# Interface mutations in a minibinder against a Flavobacterium RES domain protein

The target was a RES domain-containing protein from Flavobacterium, possibly a single domain of the full protein. Its binding site combined a helical stretch with neighbouring loops, offering both nonpolar and charged side chains.

Target sequence: MLVYRLGNTRYSNELMVTGAKLFGGRWNNVGTACLYTAESRALALLEYTVNVNISDIPKILSFTVIEIPDTNILELDIQVLPPNWKDFPAPSSTKIFGTNLLNTADKPIIKIPSTIVQQEYNYILNPEHSESQLFKIVNIEDFIYDTRIKS

Starting binder, 90 residues: SEKERRQRNRVLDDLEEFVKKNVDPEEREDFLEQLKLLREHVKDESMFVDLLEEFFRRLRRRGGVPPEILREFARRQKRKGFSKYFKAFD

Folding the sequences together gives this model.
């Protein structure tokens, strides 16, 4: 199946994984490696948009299209998530929860509802899982940010 | 190379001092941890430059550092011969 990430065209796959490790995210503590992806390009754009200042948007963006297995996915129901999982800014509870799942390394892929569009899913890829060689970049697509989205 | 490693370490040392002096106390520990991880895990010069640019964006957004203070820090680093790490401030 295909998953999507919007980012600076300059960034390599290693840089994107290292960036999540350095800076953390909603579902990982600083120091824990992972890669945030979305089920669609539109969702990836929304996830990018809510996390950047308009002045910091680079001239050249790209969608990274990643093929992943459609098996070995840890699917999480909203019922098992920390009650405050949608809070902004991202709460410590979700960072600890996601870090524990990544460190347990049961499955290489974690499917979690988007906090923006809860009927749609983000896929957190574990680059340190033994099956991570199954994640394959299959395309990199140029994208020009439309300023009507955020100005 | 060993020269590049020494340059990165000098920039990171100056950044640690800058964060301790200029970043809001409640955010300081996070930024110091990020600098520690940069030092430990990033050996490629191109990757170091790109992640340092992202660090500066986060510093401006969360660290409470006025842009002019950060630009002056960058100017001082350029005068030390570290211009390649601060091209975002040109």
């Amino acid at each position: 199946m295909l998953v999507y990430r919007l980012g600076n065209t300059r960034y390599s796959n290693e840089l994107m994984v290292t960036g999540a490790k350095l800076f953390g995210g909603r579902w990982n503590n600083v120091g824990t490696a992972c890669l945030y992806t979305a089920e669609s390009r539109a969702l990836a754009l929304l996830e990018y948009t809510v996390n950047v200042n308009i002045s910091d948007i680079p001239k050249i963006l790209s969608f990274t299209v990643i093929e992943i297995p459609d098996t070995n996915i840890l699917e999480l129901d909203i019922q098992v998530l920390p009650p405050n999982w949608k809070d902004f800014p991202a709460p410590s509870s979700t960072k600890i929860f996601g870090t524990n799942l990544l460190n347990t390394a049961d499955k290489p892929i974690i499917k979690i509802p988007s906090t923006i569009v809860q009927q749609e899913y983000n896929y957190i890829l574990n680059p340190e899982h033994s099956e991570s060689q199954l994640f394959k970049i299959v395309n990199i697509e140029d994208f020009i940010y439309d300023t009507r989205i955020k100005s | 190379s060993e020269k590049e490693r020494r340059q990165r370490n000098r920039v990171l040392d100056d950044l640690e001092e800058f964060v301790k002096k200029n970043v809001d106390p409640e955010e300081r520990e996070d930024f110091l941890e990020q600098l520690k991880l940069l030092r430990e895990h990033v050996k490629d010069e191109s990757m170091f430059v790109d992640l340092l640019e992202e660090f500066f964006r986060r510093l401006r957004r969360r660290g409470g550092v006025p842009p002019e203070i950060l630009r002056e820090f960058a100017r001082r680093q350029k005068r030390k011969g570290f211009s390649k790490y601060f091209k975002a401030f040109d």

All structures and binding outcomes were computed, not measured. Each trial mutated the current lead, the best binder up to that point.

## Trial 1. Positions 47 and 53

Mutating methionine 47 to alanine and glutamate 53 to valine left predicted binding about the same. Ala47 kept target Leu15 but lost Glu14, and the salt bridges from binder positions 50 and 53 to target Arg10 disappeared. These contacts seemed dispensable, although new packing of binder Leu37 against target Lys21 may have compensated. The starting design remained the lead.

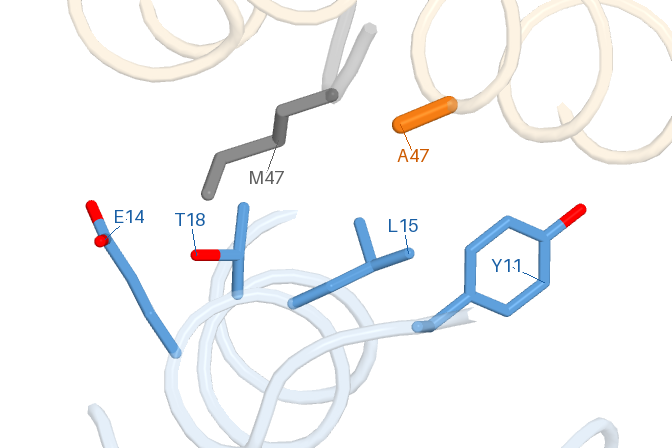
Methionine 47 to alanine, with the old side chain in gray, the new one in orange, and target Tyr11, Glu14, Leu15 and Thr18 in blue. Dashes in these pictures mark polar contacts in a single prediction; the text counts only contacts that most of the models share.

## Trial 2. Positions 57 and 58

Arginine 57 to asparagine with arginine 58 to phenylalanine was expected neither to help nor to hurt, and was not kept. Asn57 still touched target Asp56 but lost the hydrogen bond to target Tyr11, which bonded to binder Glu54 instead. Phe58 lay against target Phe23 as the arginine had, so an aromatic ring offered no evident advantage.

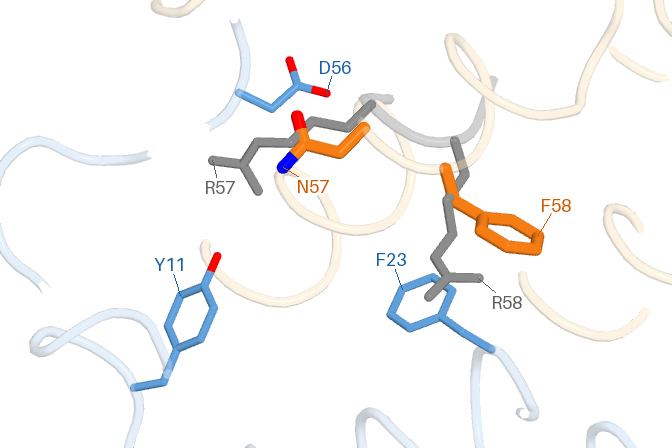
Arginine 57 to asparagine and arginine 58 to phenylalanine, with target Tyr11, Phe23 and Asp56.

## Trial 3. Positions 34 and 37

Glutamine 34 to isoleucine and leucine 37 to valine produced a predicted loss and were dropped. Gln34 had rested on target Phe23 and Leu37 on target Leu22, but the mutant could not be placed reliably. Valine has a shorter reach than leucine, and both new residues are beta-branched, which may have strained the binder's second helix.

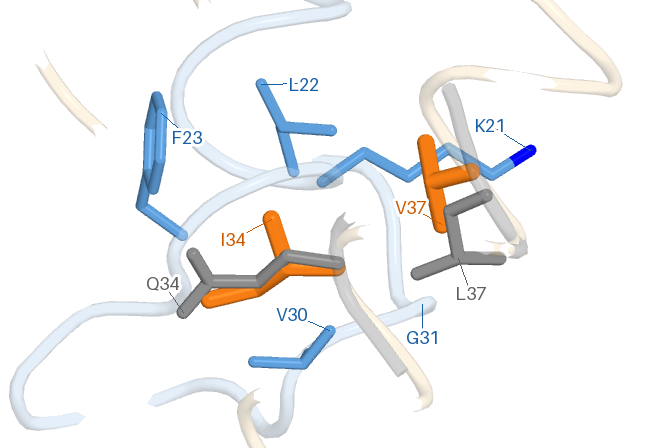
Glutamine 34 to isoleucine and leucine 37 to valine, with target Lys21, Leu22, Phe23 and Val30.

## Trial 4. Positions 50 and 54

Changing aspartate 50 to phenylalanine and glutamate 54 to methionine was expected to hurt, so the lead stood. Asp50 had formed a salt bridge with target Arg10 and touched Tyr11 and Leu15, while Glu54 had met target Phe23. The mutant's binding geometry was uncertain. This area may prefer acidic partners to nonpolar ones, but neither mutation was tested separately.

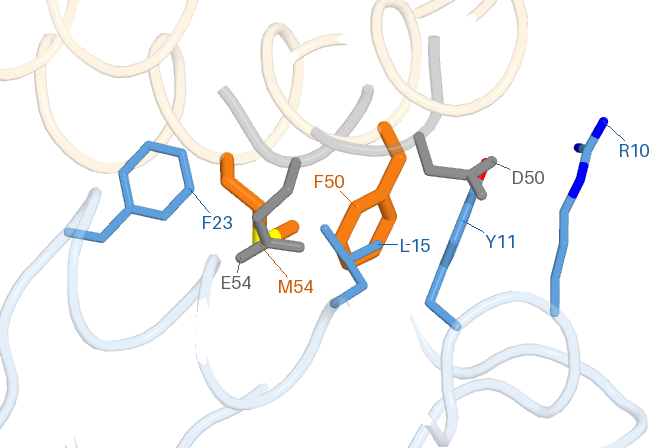
Aspartate 50 to phenylalanine and glutamate 54 to methionine, with target Arg10, Tyr11, Leu15 and Phe23.

## Trial 5. Positions 34 and 47

Glutamine 34 to glutamate plus methionine 47 to tryptophan gave a predicted loss and was discarded. Gln34 had contacted target Phe23, and Met47 target Glu14 and Leu15. No dependable model of the new complex emerged. A charge beside the nonpolar ring, or excess bulk from tryptophan, could have been responsible.

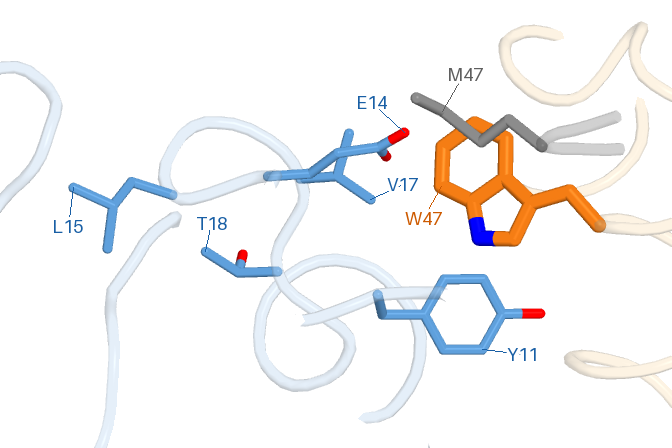
Methionine 47 to tryptophan, with target Tyr11, Glu14, Leu15, Val17 and Thr18.

## Trial 6. Positions 41 and 58

Histidine 41 to phenylalanine and arginine 58 to asparagine made no appreciable predicted difference, and neither was retained. His41 had only grazed target Lys21, whereas Phe41 settled against target Thr18. The shorter Asn58 gave up most of the contact with target Phe23, so the two effects may have cancelled.

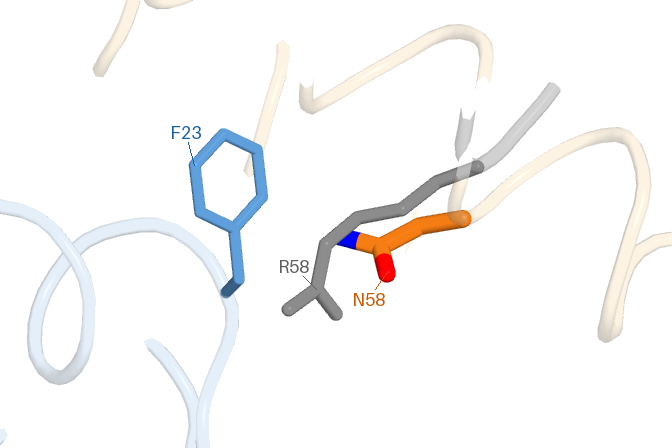
Arginine 58 to asparagine, with target Phe23.

## Trial 7. Positions 55 and 61

With phenylalanine 55 to leucine and arginine 61 to asparagine, predicted binding held steady and the lead was unchanged. Leu55 preserved the packing against target Phe23. Asn61 lost the hydrogen bond to the backbone of target Asn51 and merely brushed Asn53, while binder Glu53 lost its salt bridge to target Arg10. Neither polar interaction appeared essential.

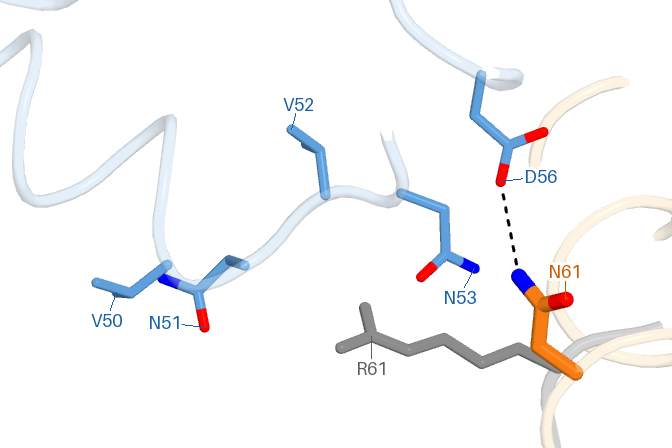
Arginine 61 to asparagine, with target Asn51, Asn53 and Asp56.

## Trial 8. Positions 51 and 54

Leucine 51 to phenylalanine, combined with glutamate 54 to aspartate, led to a predicted loss and was set aside. Leu51 had nestled among target Leu15, Leu22 and Phe23, the last of which binder Glu54 also touched. Without a trustworthy placement of the mutant, contacts could not show whether the larger ring or the shorter acid mattered.

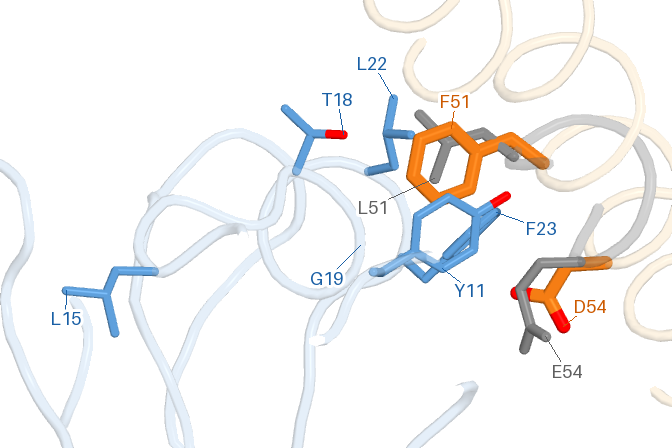
Leucine 51 to phenylalanine and glutamate 54 to aspartate, with target Tyr11, Leu15, Leu22 and Phe23.

## Trial 9. Positions 41 and 51

Histidine 41 to asparagine and leucine 51 to phenylalanine yielded a predicted gain, and this design became the current lead. Asn41 only skimmed the target. Phe51 kept target Leu22 and Phe23 and exchanged Leu15 for Thr18 and Gly19, where glycine's lack of a side chain plausibly left room for a ring. Binder Asp50 gained a hydrogen bond to target Tyr11, while binder Met47 shifted from target Leu15 to Tyr11.

Since Phe51 was also present in trial 8, that loss probably reflected the shortening of binder Glu54, although a contribution from Asn41 here could not be excluded.

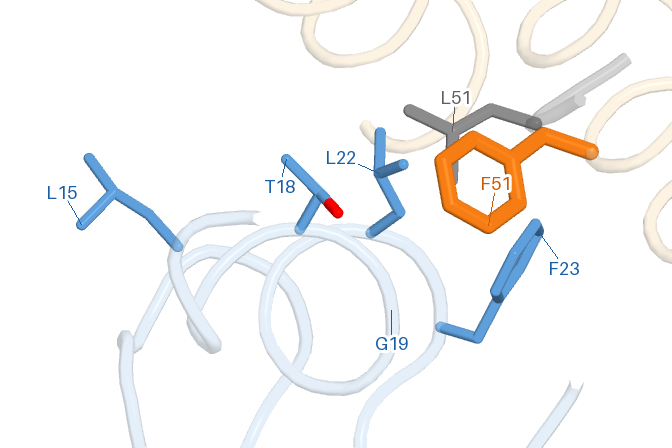
Leucine 51 to phenylalanine, with target Leu15, Thr18, Gly19, Leu22 and Phe23.

## Trial 10. Positions 30 and 47

Aspartate 30 to glutamate and methionine 47 to isoleucine were together expected to help, and both were carried forward. The longer Glu30 packed against target Val30, which aspartate had scarcely reached. Ile47 held target Tyr11 and recovered Leu15. Added nonpolar contact at either site may have outweighed the packing lost between binder Gln34 and target Phe23, and between binder Arg57 and target Asp56.

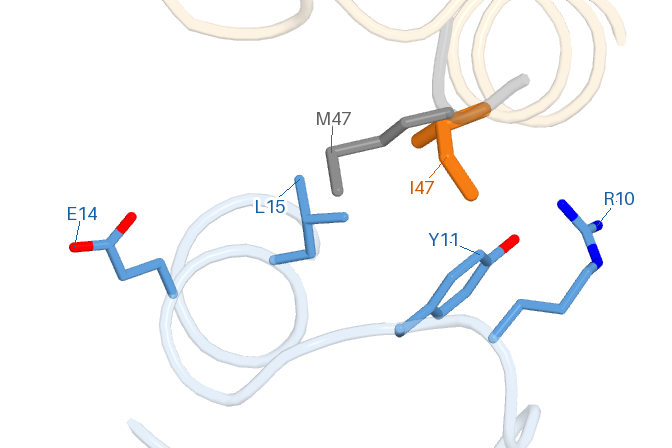
Methionine 47 to isoleucine, with target Arg10, Tyr11, Glu14 and Leu15.

## Trial 11. Positions 41 and 58

Asparagine 41 to leucine with arginine 58 to asparagine brought a predicted loss and was not adopted. Leu41 made fuller contact with target Thr18, but Asn58 almost let go of target Phe23. In the current lead, Arg58 both lay against that residue and hydrogen-bonded to its backbone. The starting design lacked this bond, which may explain why Asn58 was tolerated in trial 6, though its partner mutation also differed.

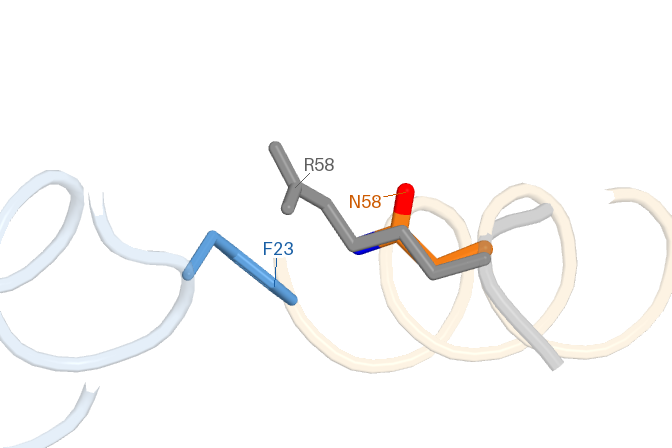
Arginine 58 to asparagine, with target Phe23.

## Trial 12. Positions 34 and 54

Glutamine 34 to phenylalanine and glutamate 54 to lysine caused a large predicted loss and were rejected. Gln34 had been touching target Val30, and Glu54 target Phe23; the mutant had no well-defined position on the target. Lysine reversed a charge near binder Arg57 and Arg58, and all three replacements of Glu54 had now accompanied losses. That pattern implicated position 54, although the bulk of Phe34 could also have contributed.

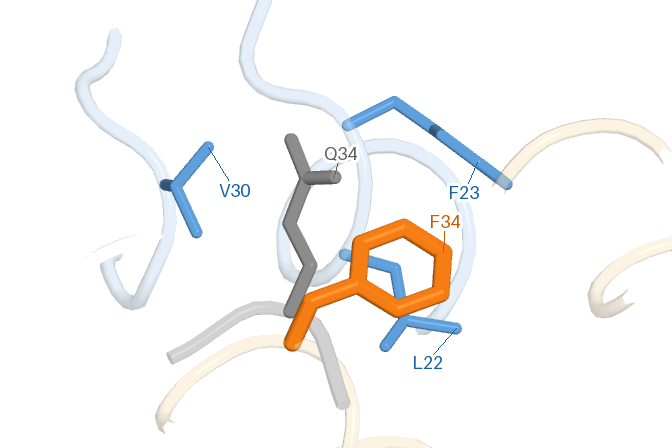
Glutamine 34 to phenylalanine, with target Leu22, Phe23 and Val30.

## Trial 13. Positions 30 and 34

Glutamate 30 to methionine and glutamine 34 to isoleucine were predicted to be roughly neutral, leaving the lead in place. Both new residues contacted target Val30, and Ile34 also reached target Phe23 without evident benefit. Tolerance of Ile34 suggested that Val37 had been the liability in trial 3, albeit in a different background.

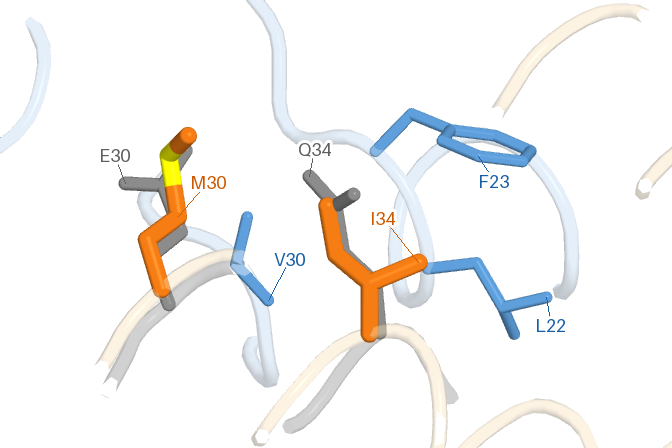
Glutamine 34 to isoleucine and glutamate 30 to methionine, with target Leu22, Phe23 and Val30.

## Trial 14. Positions 38 and 57

Leucine 38 to methionine alongside arginine 57 to asparagine was expected to hurt, and neither was kept. Met38 still met target Leu22, but Asn57 lost the salt bridge to target Asp56 and found no stable replacement. Arg57 had lacked that bridge when its replacement was tolerated in trial 2, making the lost charge pair a plausible cause. A poorer fit of methionine remained possible.

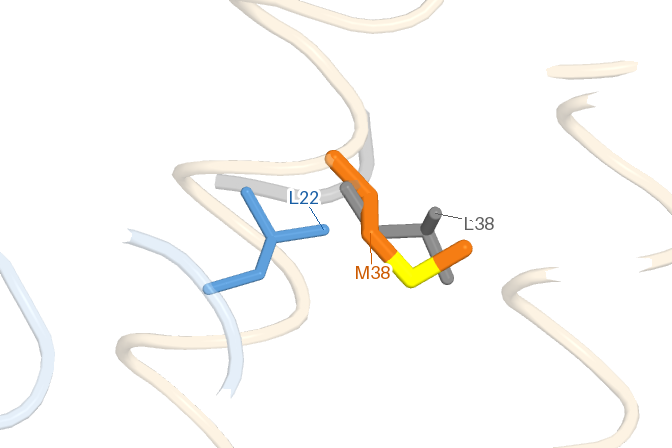
Leucine 38 to methionine, with target Leu22.

## Trial 15. Positions 33 and 34

Glutamate 33 to leucine and glutamine 34 to methionine delivered a predicted gain and entered the current lead. Both positions touched target Val30 before and after, so the contacts alone did not explain the result. Nonpolar side chains may have covered the valine without the cost of stripping water from polar groups, and both suit a helix.

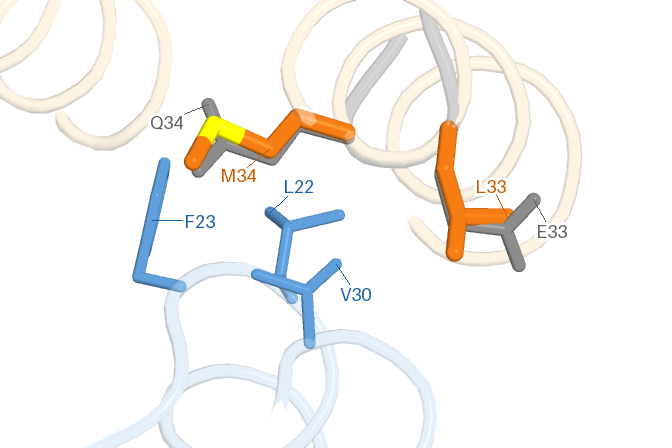
Glutamine 34 to methionine and glutamate 33 to leucine, with target Leu22, Phe23 and Val30.

## Trial 16. Positions 15 and 24

Mutating the binder's leucine 15 to alanine and aspartate 24 to serine had essentially no predicted effect, and the lead stayed. These positions, in the first helix and a loop respectively, made no lasting contact with the target in either form.

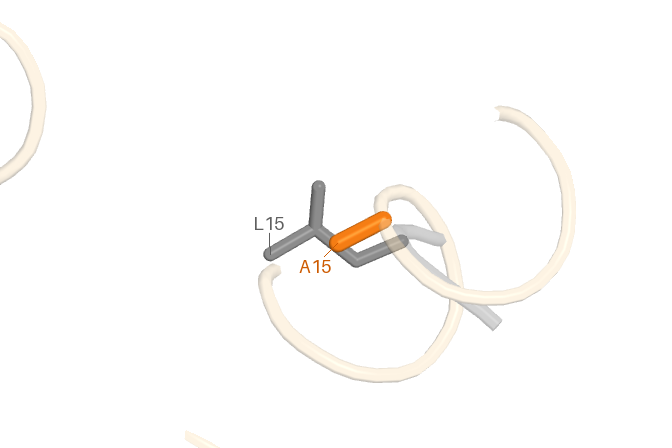
Binder leucine 15 to alanine, with no target residue near enough to be drawn.

## The final design and what the predictions favored

The best design came from trial 15 and represented a large predicted gain over the start. It carried Glu30, Leu33, Met34, Asn41, Ile47 and Phe51, and its interface was modelled with confidence.

Final sequence: SEKERRQRNRVLDDLEEFVKKNVDPEEREEFLLMLKLLRENVKDESIFVDFLEEFFRRLRRRGGVPPEILREFARRQKRKGFSKYFKAFD

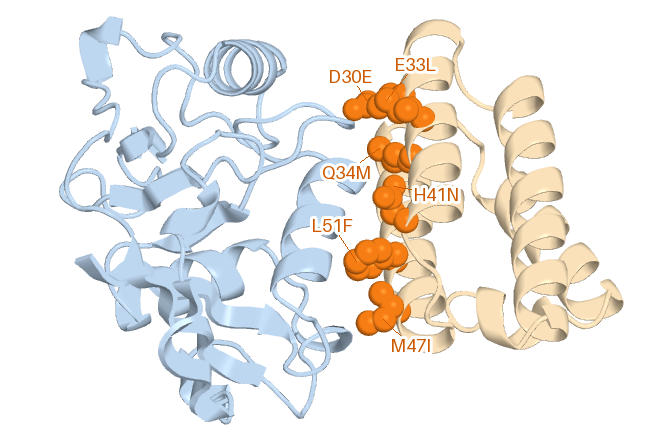
The final complex, with the target in pale blue, the binder in pale orange and side chains that differ from the start as orange spheres.

The predictions favored a nonpolar face across the binder's second and third helices. At its centre, an aromatic ring at position 51 covered target Tyr11, Gly19, Leu22 and Phe23. Isoleucine at 47 met target Tyr11 and Leu15, and leucines at 37 and 38 met target Leu22. Target Val30 appeared to prefer nonpolar side chains at binder positions 33 and 34, with one long enough to reach it from position 30.

Around this face, the favored polar residues were Asp50 against target Arg10 and Tyr11, Arg57 paired with target Asp56, and Glu54 and Arg58 against target Phe23, the arginine also bonding to its backbone. Because mutations came in pairs, these individual preferences remained inferences. The predictions argued most consistently against replacing Glu54, and more tentatively against shortening Leu37, placing large aromatic residues at 34, 47 or 50, or removing Arg57 or Arg58 once they had formed these bonds.